Substitutions in an Antibody Fv Against Ribosomal Protein bL17

The target is bL17, a protein of the large ribosomal subunit, here from Aliarcobacter butzleri. The binder is an antibody Fv, a VH and VL pair. Everything below, structures and outcomes alike, was computed from models of the complex and not measured. Residues are numbered sequentially along each chain.

Target sequence: MRHKHGYRKLSRTSSHRKALLKNLAIAIIEREKIETTVPKAKELKRYIERLVTVARNADFNTHRQVFAALQSKEATKKLINEIAPKYEGRNGGYTSIVKTRIRKGDATPMAFISFI

Starting design: VH: DVQLQESGPSLVKPSQTLSLTCSVTGDSMSNFNWSWIRKFPGNRLEYMGYVNIRGNAVYNPSLKSRISITRDTSKNQYYLDLNSVTTEDTATYYCANRYLIYWGQGTLVTVSA VL: DIVLTQSPATLSVTPGNSVSLSCRASQSVGRLLHWYQQKSHESPRLLIKYASQLASGIPSRFRGRGRGTRFRLSINSVETEDFGMYFCQQFSSLGTTFGGGTKLEIK

Here is the predicted structure of the unmutated complex.
């Protein structure tokens, strides 16, 4: 059974999505609440909550793993030292998405995503 | 509300192993990192180490050869073992979460011949 | 290890006056420094997190400032309930250490 559809197209799409998710993750870490499109908010929710779970398990590899994902010293420090400690004892459900408006230019649904 | 209570002997002889238990109530311990701290006579505090969510321990390097921190999630308890104690290990021992928000009341352990 | 040096060791103050307690780190800890209060027969209580953020339920007369290697805890208009021990604590990647403490006592 073949699983490939277009090796160059999938690779470029994956790289652009990784860079987008990294930038969105840094933004929500810095501001703790951001507005973006509903699809991006849903993708970010899965991504950032996985990083919080990694950061909650205070392991000697935690800084390396989080920094490899974010490539930002300040965002890595804040996630590990400030954000993740709030969720000690909690397994998942660290963010909420609240739909806000329709963006006029392209009618795209918008939402806030925030740490709860 | 998470509540912590230390238990164990109040007197230990030199060269023996100091063993303490922390009982956790009010929540399951499974999703927390758990630490031990001690306060010496003269009010000096020392962070001894912690056991993480996966059950692996991280120790203060000054104690690494003598210390063990373990847990039993089925009993909702975690433990301190400090080997080869001397009178310099006399202190009040506290259990706490990793981030030092929840603390036990502390238990004084005296090491004396 | 990062050594935290607190000064003075003891500070005598008349209630109503303001005080400032010092904590100096042997290496930069950025803002990863907390302040605790410990009264007799009690466990430590978190006052200030991340150098300057007031912890939940702590009166606004407590204020932290500083970054890097030099930190201060200020208490504006000291009240009788404020007497006791004060500790700074750092939690850098090099581990967790405490300062030696400052005893705040009535003059």
């Amino acid at each position: 059974m073949r699983h490939k559809h277009g090796y160059r197209k999938l690779s470029r799409t994956s790289s652009h999505r990784k860079a987008l998710l990294k930038n969105l993750a840094i933004a929500i870490i810095e501001r703790e609440k951001i507005e973006t499109t509903v699809p991006k908010a849903k993708e970010l929710k899965r991504y950032i909550e996985r990083l919080v779970t990694v950061a909650r398990n205070a392991d000697f590899n935690t800084h390396r793993q989080v920094f490899a994902a974010l490539q930002s010293k300040e965002a890595t420090k804040k996630l590990i030292n400030e954000i993740a400690p709030k969720y000690e004892g909690r397994n998942g459900g660290y963010t909420s998405i609240v739909k806000t408006r329709i963006r006029k230019g392209d009618a795209t649904p918008m939402a806030f995503i925030s740490f709860i | 509300d998470v509540q912590l209570q230390e238990s164990g002997p109040s007197l230990v002889k030199p060269s023996q192993t100091l063993s303490l238990t922390c009982s956790v109530t009010g929540d399951s311990m499974s999703n927390f990192n758990w630490s031990w701290i001690r306060k010496f006579p003269g009010n000096r505090l020392e962070y001894m180490g912690y056991v993480n969510i996966r059950g692996n321990a991280v120790y203060n390097p000054s104690l690494k050869s003598r210390i063990s921190i373990t847990r039993d999630t089925s009993k909702n308890q975690y433990y301190l073992d400090l080997n080869s104690v001397t009178t310099e290990d006399t202190a009040t021992y506290y259990c706490a979460n990793r981030y030092l928000i929840y603390w036990g009341q502390g238990t004084l352990v005296t090491v004396s011949a | 290890d990062i050594v935290l040096t607190q000064s003075p060791a003891t500070l005598s103050v008349t209630p109503g006056n303001s005080v400032s307690l010092s904590c100096r780190a042997s290496q930069s800890v950025g803002r990863l420094l907390h302040w605790y209060q410990q009264k007799s027969h009690e466990s430590p209580r978190l006052l200030i997190k991340y150098a300057s953020q007031l912890a939940s339920g702590i009166p606004s007369r407590f204020r932290g400032r500083g970054r890097g290697t030099r930190f201060r805890l200020s208490i504006n208009s000291v009240e009788t309930e404020d007497f006791g021990m004060y500790f700074c604590q750092q939690f850098s990647s090099l581990g967790t250490t405490f300062g030696g403490g400052t005893k705040l006592e009535i003059k």

The modelled site has three parts: a loop at Asn57 to Phe60 with Arg56 at its edge, a helical stretch including Ile80, Asn81, Glu82 and Pro85, and a second loop at Glu88 to Asn91. It is largely polar, with acidic residues at Asp59, Glu82 and Glu88. In the starting design, VH covered both loops. Asn31, Phe32 and Asn33 lay over Arg56, Glu88 and Gly89; Tyr50, Asn52, Ile53 and Arg54 lay along Asn57 and Ala58; Asn97 hydrogen-bonded to Glu88, and Tyr99 sat against Pro85 and Glu88. VL met the helix through Leu32 on Asn81 and Tyr50 on Glu82. Each trial below was compared with the reference, meaning the best design so far.

1. Trial 1 combined VH substitutions Phe32Lys, Ile53Glu and Arg54Thr. Together they were predicted to be tolerated, with no clear change in affinity, and the reference stayed as it was. Lys32 kept the contact of Phe32 with target Glu88 and Gly89. Glu53 held the backbone hydrogen bond to Asn57 and added a salt bridge to Arg56, as opposite charges allow. Thr54 kept its backbone bond to Asn57 and gained a side-chain one. The contacts do not show why these additions brought no predicted gain.

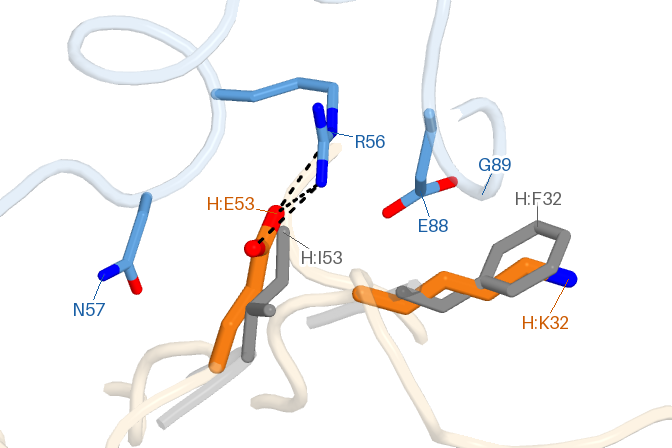
Close-up of VH Ile53Glu and Phe32Lys, with the old side chains gray, the new ones orange, and target residues Arg56, Asn57, Glu88 and Gly89 blue. Each close-up shows one of several predicted models, with close polar atoms joined by dashes; the text follows the consensus of the predictions, so the two can differ.

2. Trial 2 paired VH Asn33Ser with VH Ile53Glu. The pair was predicted to destabilize the complex severely, and it was dropped. In the reference, the Asn33 side chain hydrogen-bonded to the backbone of Arg56, while its own backbone bonded to Glu88. No reliable pose was obtained for the variant, so its contacts are unknown. Since Glu53 had been tolerated in other company, suspicion falls on Ser33, whose shorter side chain probably reaches Arg56 less well.

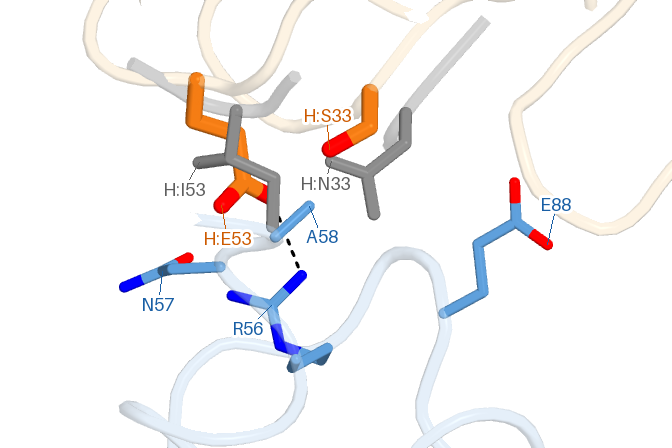
Close-up of VH Ile53Glu and Asn33Ser, with target residues Arg56, Asn57, Ala58 and Glu88.

3. In trial 3, VH Arg98Lys was joined by VL Leu32Val. Predicted affinity fell sharply, and the reference was kept. Arg98 had rested against target Ala58, and Leu32 against Asn81. Both replacements are conservative, one keeping the positive charge and the other the greasy character. Without a trustworthy pose for the variant, the old contacts do not explain so large a loss, nor say which substitution caused it.

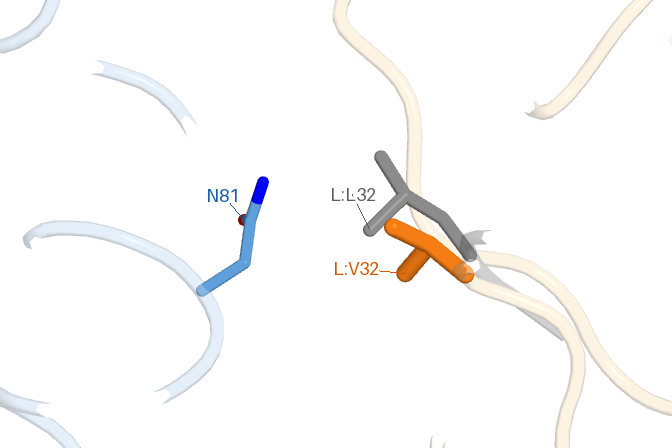
Close-up of VL Leu32Val, laid onto the earlier design's pose, with target residue Asn81.

4. Trial 4 brought together VH Asn33Tyr, VH Arg54Glu and VL Tyr50Lys. The combination was predicted to be highly damaging and was not carried forward. It replaced Asn33, with its bonds to Arg56 and Glu88; Arg54, which lay on Asn57; and VL Tyr50, which lay on Glu82. The model gave no dependable pose, and the three effects cannot be separated. One plausible factor is the bulk of Tyr33, where a small polar side chain had fitted.

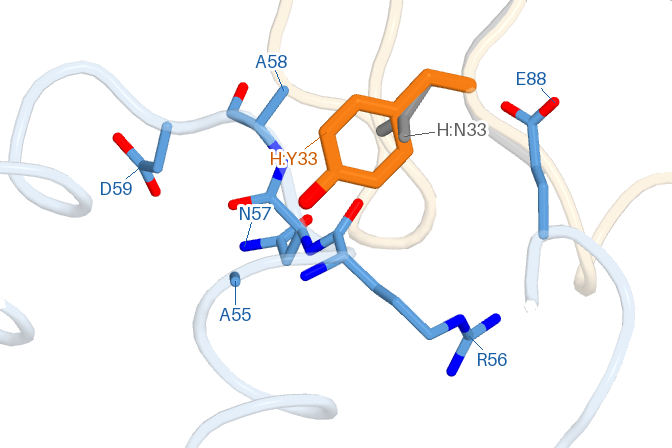
Close-up of VH Asn33Tyr, laid onto the earlier design's pose, with target residues Ala55, Arg56, Asn57, Ala58, Asp59 and Glu88.

5. Trial 5 made VH Arg54Asn and VL Ser93Gly. The predicted effect was positive, and the pair became the new reference. Asn54 kept the backbone hydrogen bond to target Asn57 but lost the packing that the longer arginine had made there. Position 93 of VL had no steady contact with the target before or after. The contacts therefore leave the gain unexplained.

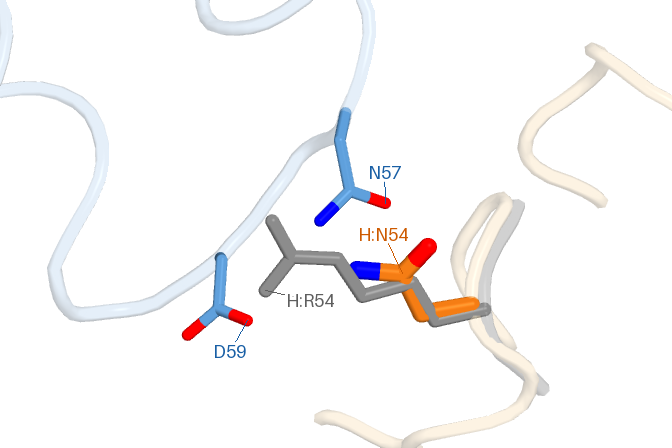
Close-up of VH Arg54Asn, with target residues Asn57 and Asp59.

6. Trial 6 changed two VL residues, Leu32Val and Phe91His. They were predicted to boost binding, and both were carried forward. Val32 touched Asn81 and also Glu82, where Leu32 had touched only Asn81. Phe91 had packed on Asn81; His91 instead hydrogen-bonded to its backbone. Gly93 gained a backbone bond to Asn81, and VH Asn33 a side-chain bond to Glu88, while VH Asn52 lost its bond to Asp59. A polar ring probably suits the polar Asn81 better than phenylalanine does, though the pair was not tested apart.

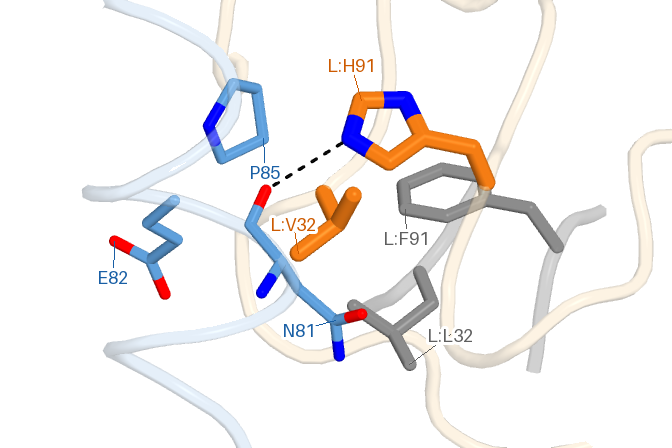
Close-up of VL Leu32Val and Phe91His, with target residues Asn81, Glu82 and Pro85.

7. With VH Tyr50Asn and VL Ser92Asp, trial 7 again saw predicted affinity rise, and the reference moved on to include both. Tyr50 had packed on Ala58 and bonded to its backbone; Asn50 made only marginal contact. Asp92 hydrogen-bonded to Asn81, which Ser92 had scarcely met. Nearby, Asn33 came to pack on Ala58 and Asn56 bonded to Asp59, while Ile53 lost its packing on Asn57. These new polar contacts may have outweighed the loss at position 50.

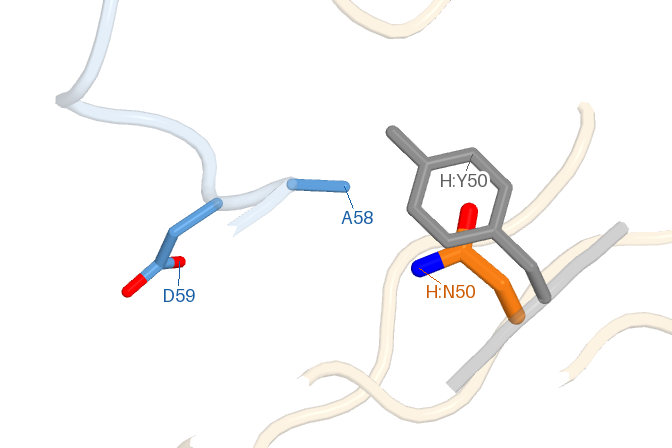
Close-up of VH Tyr50Asn, with target residues Ala58 and Asp59.

8. Trial 8 held three VH substitutions, Asn50Val, Ile53Leu and Val58Met. The trio was predicted to be advantageous and became the reference. Val50 packed on Ala58, which Asn50 had hardly met. Leu53 kept the backbone bond to Asn57 and the packing on Arg56, and packed on Asn57 as well. Met58 added Ala58 to the contacts with Asp59 and Phe60 that Val58 already had. Asn54 and Asn56 lost contacts with Asn57 and Asp59, while Asn52 gained a bond to Asp59. Greater nonpolar contact around Ala58 and Phe60 is the likely benefit, shared among the three.

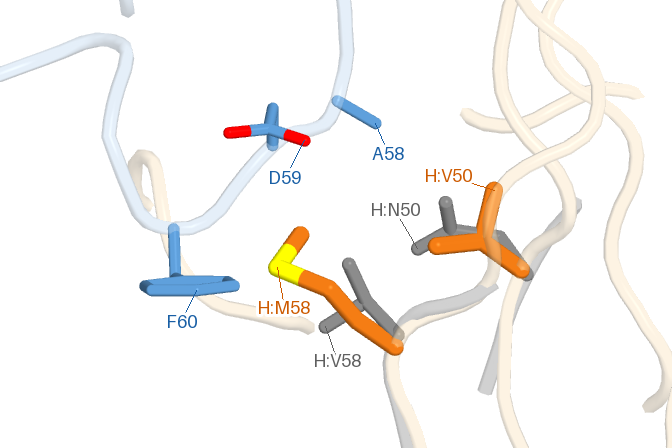
Close-up of VH Val58Met and Asn50Val, with target residues Ala58, Asp59 and Phe60.

9. Trial 9 tested VL Val32Ala with VL Tyr50Glu. Predicted affinity fell, so neither was kept. Tyr50 had hydrogen-bonded to the backbone of Asn81 and packed on Glu82. Glu50 still lay on Glu82 but lost the bond, and it set one negative charge beside another, a probable source of repulsion. The smaller Ala32 touched Asn81 in place of Glu82, and its share of the loss is unknown.

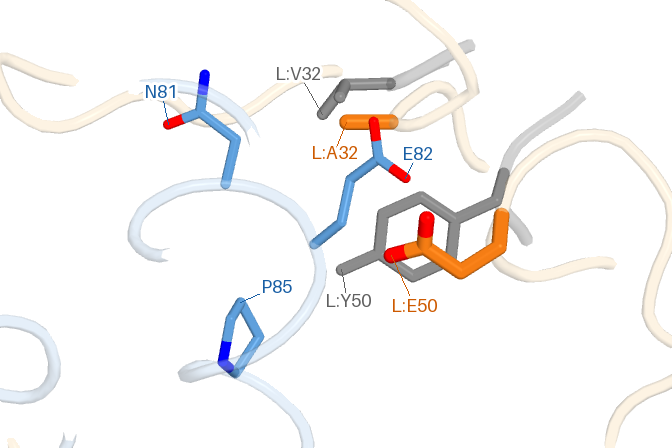
Close-up of VL Tyr50Glu and Val32Ala, with target residues Asn81, Glu82 and Pro85.

10. VH Asn33Ser returned in trial 10, this time beside VH Leu53Val. The predicted effect was negative, and the reference stood. Asn33 had bonded through its side chain to Glu88 and to the backbones of Arg56 and Ala58; Ser33 retained only its own backbone bond to Glu88. Val53 kept its backbone bond to Asn57 but lost the packing on Arg56 and Asn57. Shorter side chains at both positions probably gave up reach, and the pair does not show which mattered more.

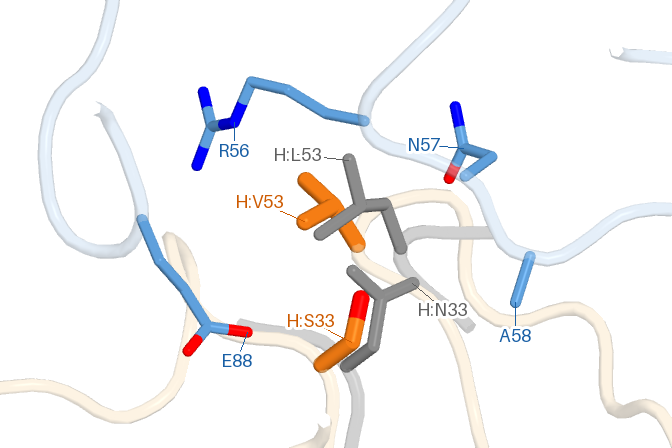
Close-up of VH Asn33Ser and Leu53Val, with target residues Arg56, Asn57, Ala58 and Glu88.

11. Trial 11 put VH Leu53Pro together with VL Gly93Leu. This was predicted to diminish binding, and it was set aside. Pro53 lost the packing on Arg56 and the backbone bond to Asn57, leaving a slight touch on Asn57. Leu93 lost the backbone bond that Gly93 had made to Asn81, though it packed on Thr62, His63 and Ile80. The new nonpolar contact apparently did not repay what was lost.

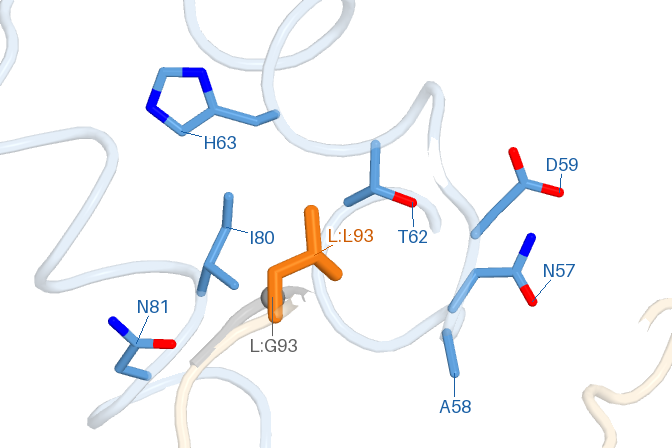
Close-up of VL Gly93Leu, with target residues Asn57, Ala58, Asp59, Thr62, His63, Ile80 and Asn81.

12. Trial 12 joined VH Asn97Asp to VL Tyr50Arg. The pair was predicted to be severely damaging, and the reference was retained. Asn97 had hydrogen-bonded to Glu88, and Tyr50 had served both Asn81 and Glu82. No reliable pose shows what replaced those contacts. Asp97 would place a negative charge near Glu88, so repulsion is a reasonable suspicion, but the part played by Arg50 remains open.

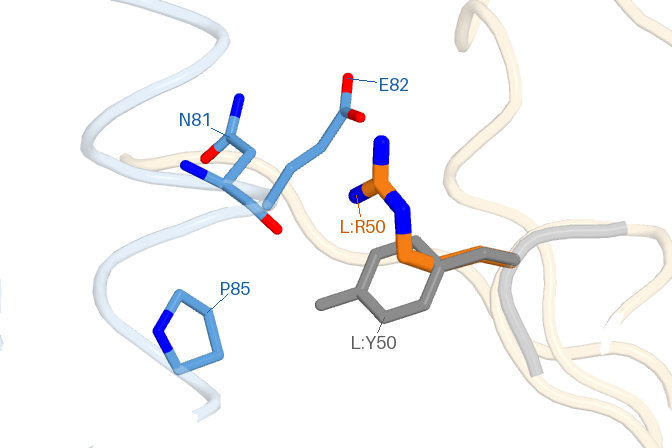
Close-up of VL Tyr50Arg, laid onto the earlier design's pose, with target residues Asn81, Glu82 and Pro85.

13. Trial 13 combined VH Leu53Phe, VL Asp92Arg and VL Leu94Ser. A large drop in predicted affinity followed, and none was adopted. Leu53 had packed on Arg56 and Asn57, Asp92 had by then only a slight contact with Asn81, and Leu94 had packed on Phe60. The variant's pose was too uncertain to read. Small, polar Ser94 would be a poorer partner for aromatic Phe60, which may account for part of the loss.

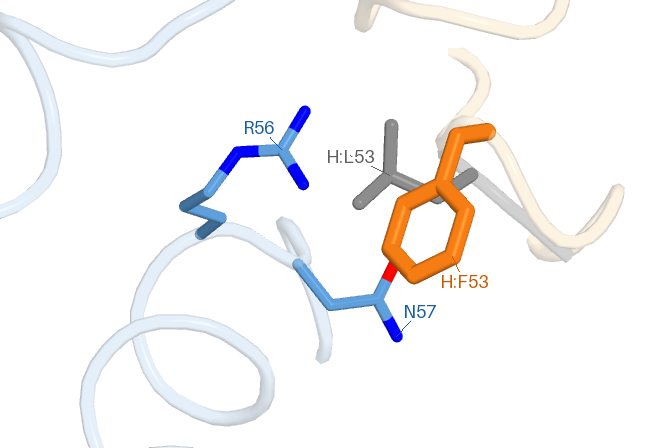
Close-up of VH Leu53Phe, laid onto the earlier design's pose, with target residues Arg56 and Asn57.

14. In trial 14 the substitutions were VH Phe32Ile, VH Asn33Gln and VL Gly93Trp. They were predicted to destabilize the complex and were not kept. Ile32 preserved the packing on Glu88 and Gly89. Gln33 still bonded to the backbones of Arg56 and Ala58 but lost both links to Glu88. Trp93 packed on His63 and gave up the backbone bond to Asn81. Lost polar contacts at positions 33 and 93 probably contributed.

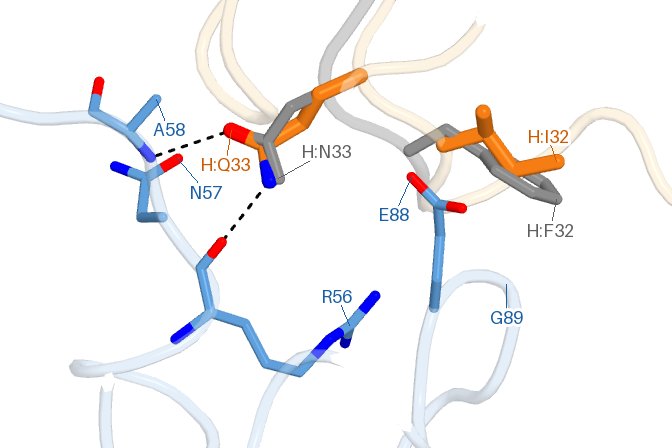
Close-up of VH Asn33Gln and Phe32Ile, with target residues Arg56, Asn57, Ala58, Glu88 and Gly89.

15. Trial 15 paired VH Leu53Asp with VL Gly93Tyr. Predicted affinity declined, and the reference was unchanged. Asp53 barely met Asn57, losing the backbone bond there and the packing on Arg56. Tyr93 kept the backbone bond to Asn81 and added contact with His63. VH Asn31 gained contacts with Arg56 and Arg90, but Asn33 lost its side-chain bonds to Glu88 and the backbone of Arg56. The short, charged Asp53 probably could not replace leucine's packing.

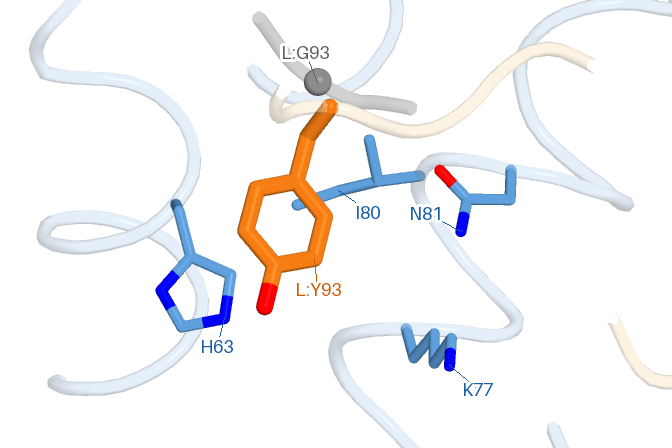
Close-up of VL Gly93Tyr, with target residues His63, Lys77, Ile80 and Asn81.

The best design overall was the one from trial 8, predicted to bind far better than the starting design.

Final design: VH: DVQLQESGPSLVKPSQTLSLTCSVTGDSMSNFNWSWIRKFPGNRLEYMGVVNLNGNAMYNPSLKSRISITRDTSKNQYYLDLNSVTTEDTATYYCANRYLIYWGQGTLVTVSA VL: DIVLTQSPATLSVTPGNSVSLSCRASQSVGRVLHWYQQKSHESPRLLIKYASQLASGIPSRFRGRGRGTRFRLSINSVETEDFGMYFCQQHDGLGTTFGGGTKLEIK

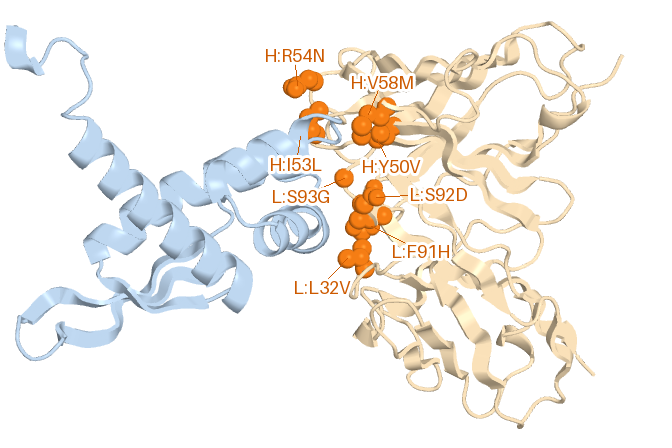
The whole final complex, with the target pale blue, the binder pale orange, and the side chains that differ from the starting design shown as orange spheres.

What does this target want from a binder? On VH, the predictions favor asparagine at 33, where it bonds to Glu88 and to the backbones of Arg56 and Ala58. Serine, tyrosine and glutamine there all appeared in losing combinations. Position 53 favors leucine, which packs on Arg56 and Asn57; valine, proline, phenylalanine and aspartate all came in weaker sets, while glutamate was tolerated once. Valine at 50 and methionine at 58 supply nonpolar contact around Ala58 and Phe60, though they were tested only together with Leu53. Asparagine at 97 is the safer choice beside Glu88.

On VL, the predictions favor tyrosine at 50, since lysine, glutamate and arginine all appeared in losing sets. They also favor histidine at 91 for the backbone of Asn81, a small glycine at 93, and leucine at 94 against Phe60. The main things to avoid are added negative charge near Glu82 or Glu88, and bulk at VH 33 or VL 93. Because substitutions were always made in groups, each of these lessons is a lead to be tested singly.